Nanobody substitutions at a helix and strand surface of QueH

The nanobody covers a patch of epoxyqueuosine reductase QueH where the end of a helix lies beside beta strands. Hydrophobic side chains fill the middle, the helix end offers backbone groups for hydrogen bonding, and polar and charged residues line the rim. All structures and binding changes described here are computed predictions rather than experimental observations.

Target sequence: MEARDILVHACCGPCSTASIERLLEDGWNPVLYFSNSNIFPQEEAERRYEALLQVAHSYQLQVIHERYDHESWLQSIQGHEMEKEGGLRCEKCFAYNLSQAAAKAQALGFSHFTTTLTVSRFKNSKLIFAVGQQLEGFECIDFKKKGGFEKSVQLSKELGIYRQQYCGCEFSMH

Starting nanobody: DVQLQESGGGLVQAGGSLRLSCAASGSILKFNFLGWWRQAPGKEREFVARIQIFGNTKLADSVKGRFTISIDSAENTLALQMNRLKPEDTAVYYCFADDGGEYWGQGTQVTVSS

A model of the two together, with the target as the first chain:
């Protein structure tokens, strides 16, 4: 039986650890996709990408690195820069990143894609699902469930992975 | 900038074979994925095959067992071996590459006659 291919939008190294293990247990063959043009500055995006590469190496998985284009992301959230964390800016950010993943999945002939965004206890999985369900091939998997968040913390420590200190964009900094 | 150039298309009788090639202007080994798509007249472009550099291949169900995708690193080309061709395989075949950005060739016509 061939494993089912899935493209996985990966937001960071720590969020990908428990997510990858769950996907492998469920019979998926994941390919990781780093597309997070919301992250600012670009040096932080590269730092998170490098952390994801460490995780991918541990699981012998490939990572696709999307071209960083912060200006395109800025246009997608225009007018919402000063909104609170978790508000409409974050909803548009989810839509931007998941739409990029859906387009990549389509281009590569993947019938399935998902996101590691749901590992975070601070992100609304129902909102992520509402956004993702509008996109062809999205798999609604809540990676924080079944101890996923706690497992991601433990595995990140065991692997010595960089853990980010803010959500990602310049409007989420203090 | 990456340029992709297909060759090997043409007219072939049903049951025959054809080998398509795709050359890249830079090293083909820099891409994460390479592949083939096709578009028949009046239809949407459809996935045919992809290959990961040093990794797995994936074939559309409609061509599984008949087509083989491969990379020739010495010639710097992507290939699609098409065996037991059917009239339904008639289409323009496009080479595709991805290194985080997406690149497409101009296409090569394959026509399978009854």
């Amino acid at each position: 039986m061939e494993a089912r291919d899935i493209l996985v939008h990966a937001c960071c190294g720590p969020c990908s650890t428990a997510s990858i293990e769950r996907l492998l247990e469920d019979g998926w063959n994941p390919v990781l996709y780093f597309s997070n043009s919301n992250i600012f500055p670009q040096e932080e995006a590269e730092r998170r990408y490098e952390a994801l590469l460490q995780v991918a190496h541990s699981y012998q998985l490939q990572v696709i690195h999307e071209r960083y284009d912060h200006e395109s992301w800025l246009q997608s959230i225009q007018g919402h820069e000063m909104e609170k964390e978790g508000g409409l800016r974050c909803e548009k950010c989810f839509a931007y990143n998941l739409s990029q993943a859906a387009a990549k999945a389509q281009a590569l002939g993947f019938s399935h894609f998902t996101t590691t965004l749901t590992v975070s206890r601070f992100k609304n999985s129902k909102l992520i699902f509402a956004v993702g369900q509008q996109l062809e091939g999205f798999e609604c998997i809540d990676f924080k469930k079944k101890g996923g968040f706690e497992k991601s913390v433990q595995l990140s420590k065991e692997l010595g992975i960089y853990r980010q200190q803010y959500c990602g964009c310049e409007f989420s900094m203090h | 900038d990456v340029q992709l150039q297909e060759s090997g298309g043409g007219l072939v009788q049903a049951g025959g074979s054809l080998r398509l090639s795709c050359a890249a202007s830079g090293s083909i080994l820099k891409f994460n994925f390479l592949g083939w798509w096709r578009q028949a007249p009046g239809k949407e472009r459809e996935f045919v095959a992809r290959i990961q550099i040093f990794g797995n291949t994936k074939l559309a169900d409609s061509v599984k067992g008949r087509f083989t995708i491969s990379i020739d690193s010495a010639e710097n080309t992507l290939a699609l071996q098409m065996n037991r061709l059917k009239p339904e395989d008639t289409a323009v075949y496009y080479c595709f590459a991805d290194d985080g950005g997406e690149y497409w060739g101009q296409g090569t016509q394959v026509t399978v006659s009854s």

Numbering is sequential along each chain and follows no antibody scheme. At the start, the nanobody's F33 (CDR1), F47 (framework) and F96 (CDR3) gather around target L108, with F33 also reaching target V31 and I64. Framework W37 hydrogen bonds to the backbone of target A107. In CDR2, R50 forms a salt bridge with target D5, and Q52 hydrogen bonds to target Q62. From CDR3, D98, G100 and E102 all engage target K104.

Each mutant is made from, and compared with, the best nanobody so far, called the template.

1. F96R with E102L is predicted to destabilize the complex. In the template, F96 rests against target L108 and E102 pairs with target K104. The mutant cannot be placed reliably on the target, so its contacts are unknown. A charge beside a hydrophobic leucine and the removal of a salt bridge are both plausible costs, which this pair cannot separate.

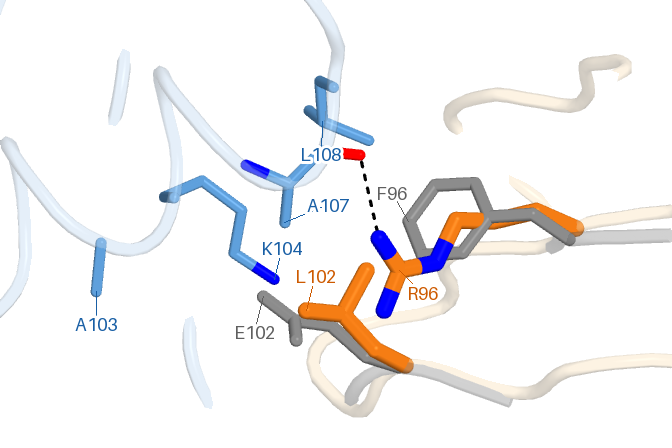
F96R and E102L near target K104, A107 and L108, with old side chains gray, new ones orange and target residues blue. Here and below, any dashes link polar atoms that lie close in one sampled model; the text goes by what most predictions agree on, which may be fewer bonds.

2. N56R with F96Y scores above the template. In CDR2, N56 only grazes target N29, and arginine lightly touches both that residue and target A3. Tyrosine at 96 keeps the ring against target L108 and adds packing on A107. Broader coverage of the helix end may help, though either substitution could be responsible. Both are carried forward.

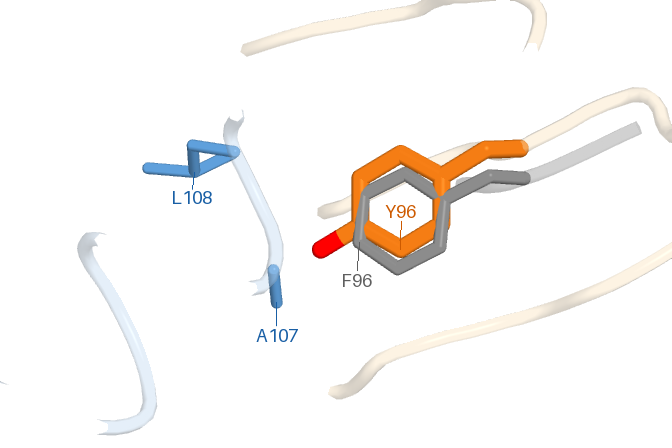
F96Y beside target A107 and L108.

3. N32D with G100H is expected to reduce affinity sharply. The template's N32, in CDR1, lies against target Q62 and I64 and makes a backbone hydrogen bond to Q62, while the backbone of G100 bonds to target K104. No dependable binding arrangement emerges for the mutant, and with two loops altered, neither can be singled out.

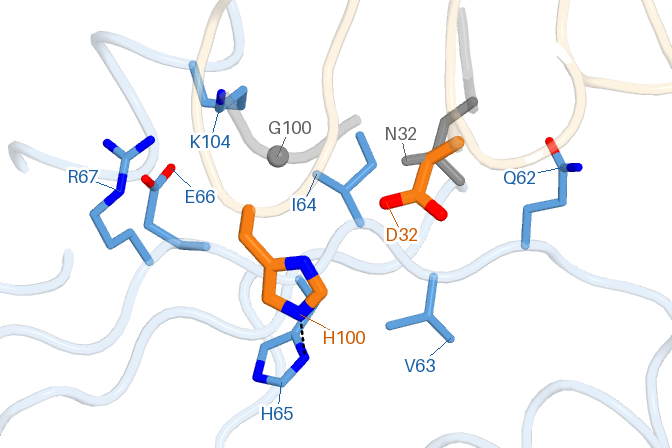
N32D and G100H with the target stretch from Q62 to R67, and K104.

4. G100H alone also comes out far behind in the prediction. Again the model finds no trustworthy placement, so the fate of the backbone bond to target K104 is unknown. Histidine is thus enough for a large loss without N32D. Its rigid, polar ring may fit poorly near target H65 and R67, though this need not apply to other side chains.

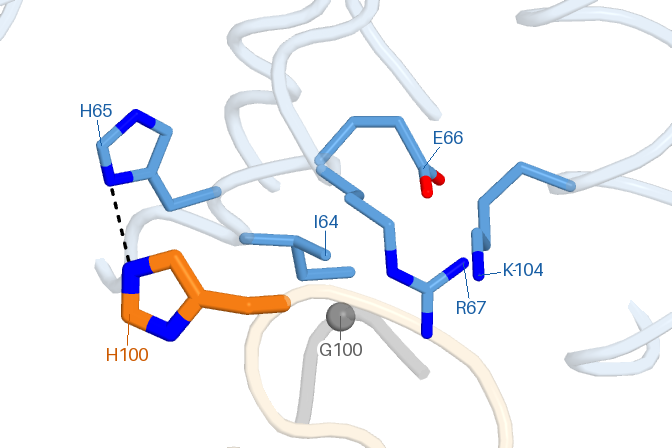
G100H near target H65, R67 and K104.

5. I53K with G101R scores below the template. Neither original residue has a steady contact with the target. K53 just brushes target Q62, R101 lands close to target R67, and the nanobody's N32 loses its packing on target I64. Repulsion between the two arginines is a reasonable suspect, although the lysine may contribute.

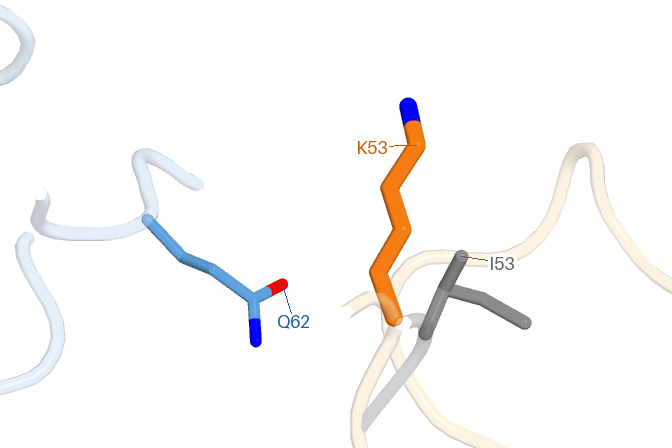
I53K beside target Q62.

6. N32D with I53K comes out about level in the prediction. Aspartate keeps the backbone hydrogen bond to target Q62 but gives up asparagine's packing on Q62 and I64, while K53 only skims Q62. Either that packing matters little in this template or the substitutions offset each other. Neither is kept.

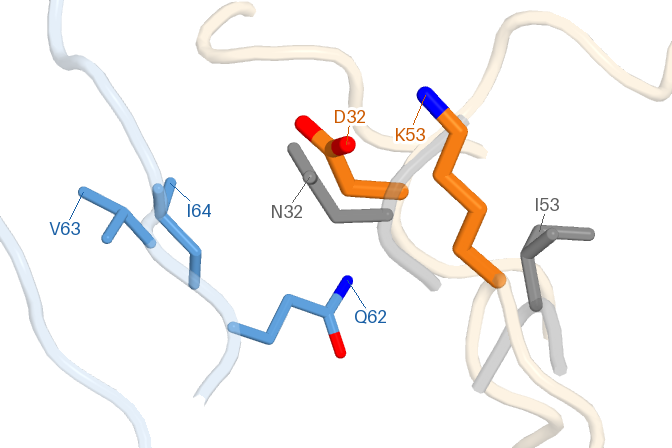
N32D and I53K alongside target Q62, V63 and I64.

7. Y96F with E102L is predicted to stabilize the complex. The restored phenylalanine stays on target L108 but loses tyrosine's packing on A107. L102 trades the salt bridge with target K104 for glancing contact with K104 and A107, and the nanobody's F47 regains packing on target L108. That salt bridge appears dispensable, which makes F96R the likelier problem in the first mutant. Both substitutions enter the template, which now differs from the start by N56R and E102L.

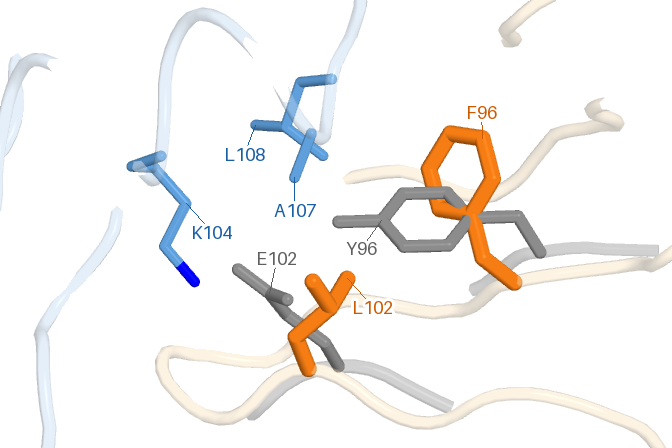
Y96F and E102L facing target K104, A107 and L108.

8. F96L is expected to reduce affinity. Where phenylalanine sits firmly against target L108, leucine makes only marginal contact with A107 and L108. The nanobody's L102 picks up packing on target A107, but that does not make up the difference. Position 96 seems to need the reach and broad face of an aromatic ring.

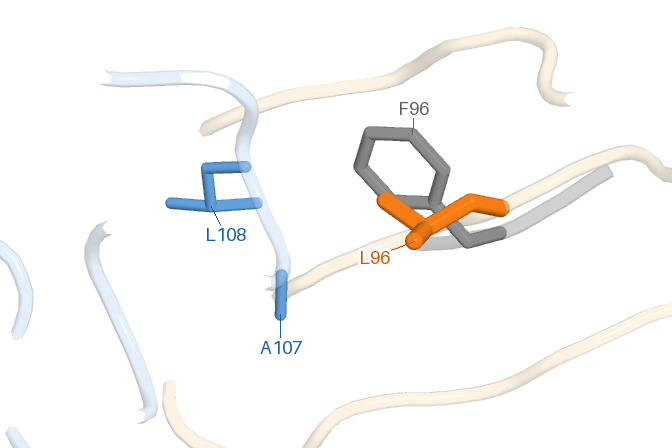
F96L next to target A107 and L108.

9. F33T with D98S scores far below the template. F33 spans target V31, I64, L108 and F110, while D98 lies against target K104 and L108 and forms a salt bridge with the lysine. The mutant has no reliable docked structure. Threonine probably cannot cover that hydrophobic cluster, and serine cannot supply the charge, but their shares of the loss are unknown.

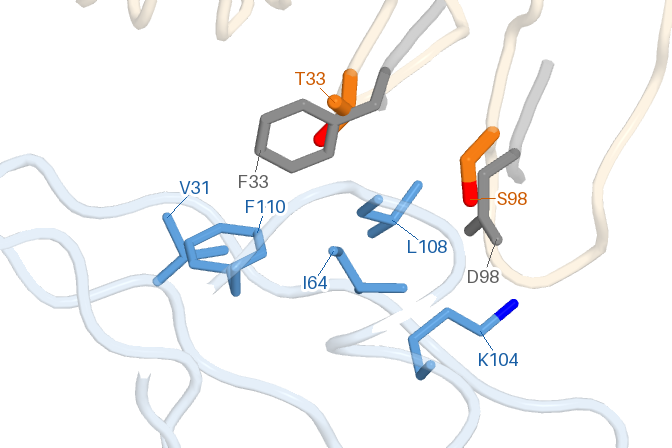
F33T and D98S with target V31, I64, K104, L108 and F110.

10. L34M comes out ahead in the prediction. Neither leucine nor methionine at this CDR1 position holds a steady contact with the target. Nearby, however, the nanobody's N32 gains a hydrogen bond and packing with target Q62. The benefit is probably indirect, with methionine adjusting how the loop sits on the nanobody's core. L34M joins the template.

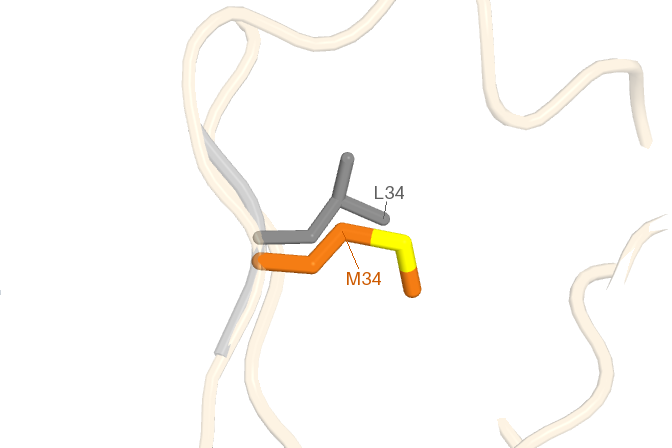
L34M in the nanobody, with no target residue close enough to be drawn.

11. N32D with I53K, now on the template containing M34, is predicted to destabilize the complex. N32's hydrogen bond to target Q62 and its packing on Q62 and I64 give way to a backbone bond alone. K53 hardly reaches Q62, and the nanobody's Q52 stops packing against it. This pair was neutral earlier, so the improved contacts around Q62 may leave more to lose.

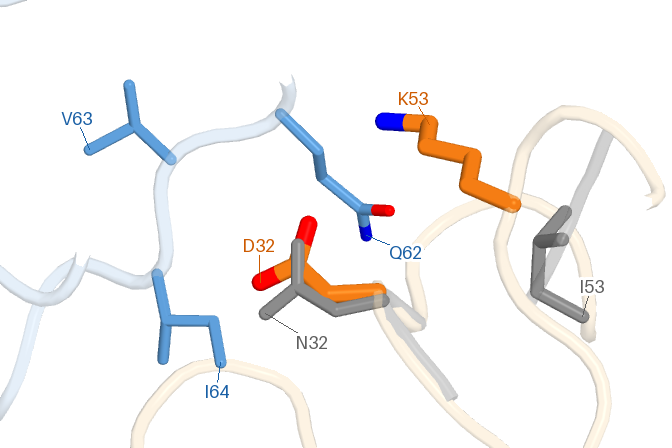
N32D and I53K near target Q62, V63 and I64.

12. R50S with G100L leaves predicted affinity about unchanged. Serine keeps a hydrogen bond to the backbone of target L108 but lacks arginine's contacts with target D5, G109 and F110. L100 exchanges the backbone bond to target K104 for packing on H65 and R67. Other contacts shift too: the nanobody's N32, W37 and I53 gain contacts with target V63, Q106 and Q62, respectively, while N32 leaves target I64 and D98 leaves target L108. Gains may be balancing losses, and the template stays as it is.

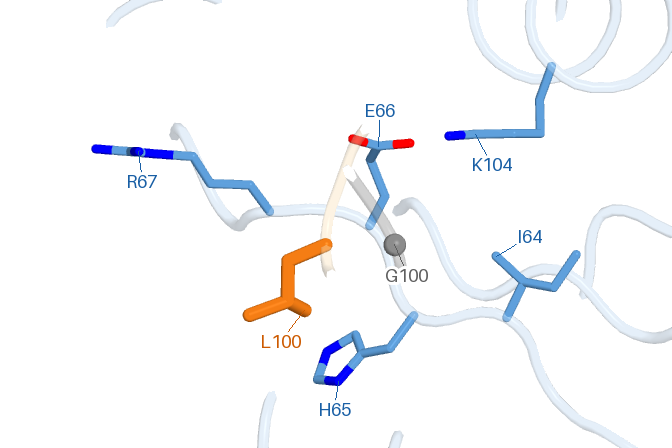
G100L near target H65, R67 and K104.

13. N32S with F33Y falls far behind in the prediction. Serine only brushes target Q62, V63 and I64, without asparagine's hydrogen bond. Tyrosine still covers target V31, I64 and L108 but misses F110, and the nanobody's G100 loses its bond to target K104. The added hydroxyl may sit badly in a hydrophobic site, or serine may be too short, or both.

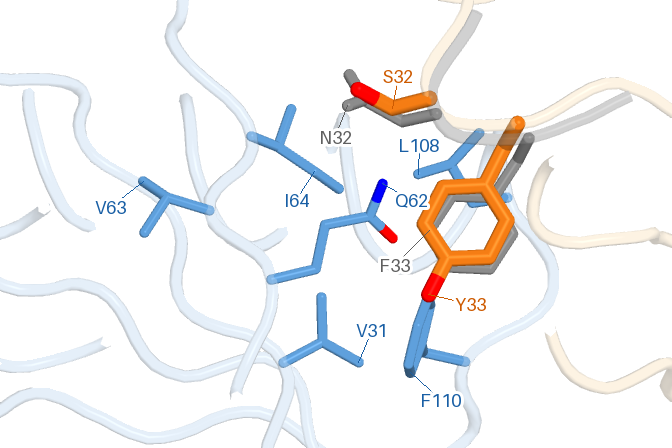
N32S and F33Y among target V31, Q62, I64, L108 and F110.

14. F96V with L102W is predicted to destabilize the complex severely. In the template, F96 presses on target L108, while L102 only skims the same helix. The mutant gives no convincing placement to inspect. Valine probably lacks the ring's reach, and tryptophan could crowd the helix, but neither effect is isolated.

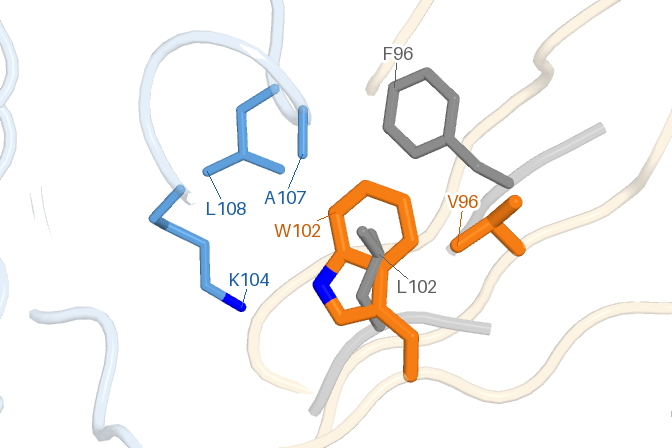
F96V and L102W beside target K104, A107 and L108.

15. N32D by itself scores below the template. Aspartate stays against target I64 but loses both the hydrogen bond and the packing with Q62. Because the two side chains are nearly the same size, chemistry is the likely cause: asparagine's neutral amide can donate a hydrogen bond, whereas a carboxylate cannot and is harder to remove from water.

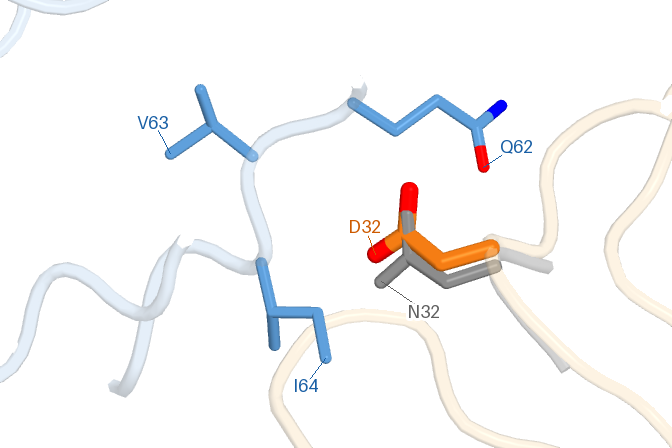
N32D alongside target Q62, V63 and I64.

16. R50A is expected to reduce affinity greatly. Arginine pairs with target D5, bonds to the backbone of L108 and G109, and lies on F110, whereas alanine scarcely reaches L108. The nanobody's K58 takes over the D5 and F110 contacts, yet N32 and F33 lose packing on target Q62 and V31, respectively. Serine at 50 kept a bond to the target backbone and was tolerated, suggesting that this bonding matters, although G100L may have compensated there.

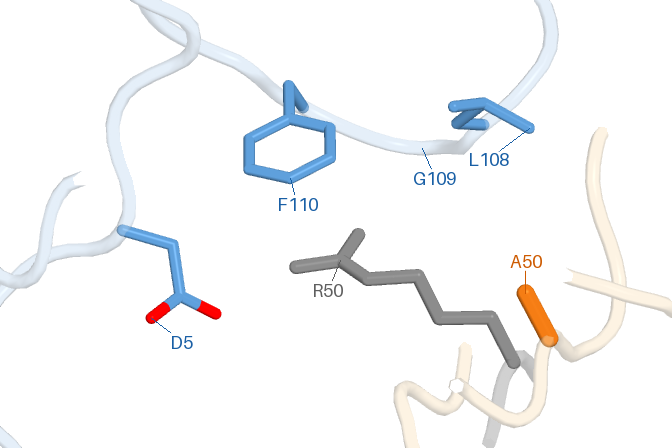
R50A with target D5, L108, G109 and F110.

17. N32D with Q52M scores far below the template. Both original amides hydrogen bond to target Q62. Methionine preserves only the packing, and D32 is left in faint contact with target V63, I64 and H65. The drop exceeds that for N32D alone, which suggests an added cost when Q62 loses both polar partners.

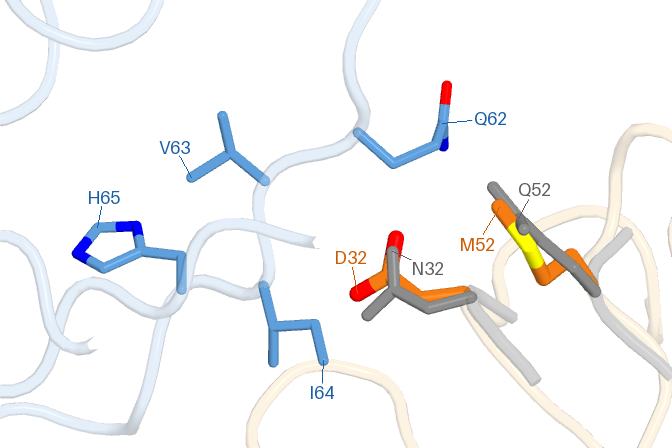
N32D and Q52M along the target stretch from Q62 to H65.

18. F96L, this time with M34 present, comes out behind in the prediction. As before, firm packing on target L108 becomes slight contact with A107 and L108, while the nanobody's L102 settles against A107. The same result in two templates supports a preference for an aromatic ring here.

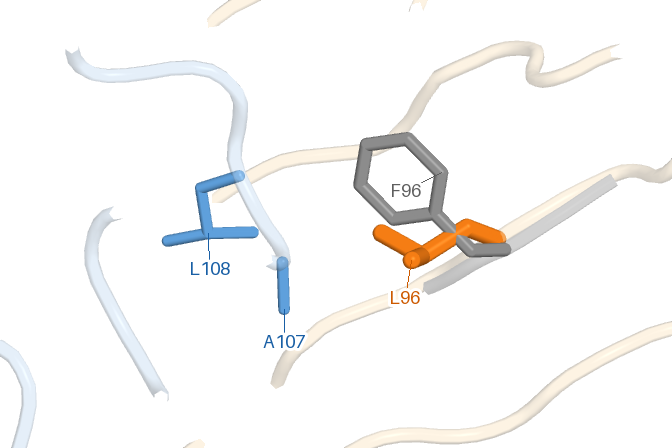
F96L facing target A107 and L108.

The best design overall is mutant 10, which carries L34M, N56R and E102L. It scores far above the starting nanobody in the prediction, and its interface is modelled with moderate confidence.

Final nanobody: DVQLQESGGGLVQAGGSLRLSCAASGSILKFNFMGWWRQAPGKEREFVARIQIFGRTKLADSVKGRFTISIDSAENTLALQMNRLKPEDTAVYYCFADDGGLYWGQGTQVTVSS

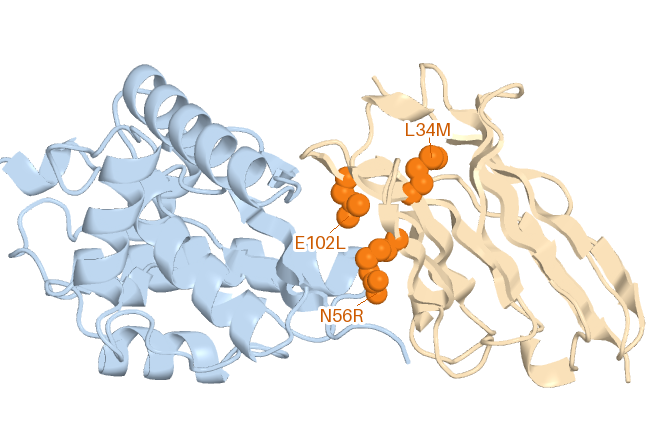
The whole final complex, with the target pale blue, the nanobody pale orange and side chains that differ from the start as orange spheres.

For this surface, the predictions favor aromatic side chains around target L108. The nanobody's F33 bridges the helix end and the strands, F96 and F47 close in on the leucine, and W37 holds target A107, although W37 and F47 were never varied. Position 96 accepts phenylalanine or tyrosine, while leucine falls short.

Around that center, they favor hydrogen bonding groups: neutral amides at nanobody positions 32 and 52 for target Q62, and arginine at 50 for target D5 and the backbone at the helix end. Methionine at 34 appears to support the interface from behind. At the rim of the final model, the nanobody's R56, K64, D98 and D99 pair with target D5, E2, K104 and R67, respectively. Not every salt bridge is needed, since leucine serves at position 102.

The predictions argue against alanine at nanobody position 50, histidine at 100 and, with M34 present, aspartate at 32. On the weaker evidence of paired substitutions, they also discourage replacing F33, Q52 or D98, putting a charge or a small side chain at 96, and bringing a positive charge close to target R67.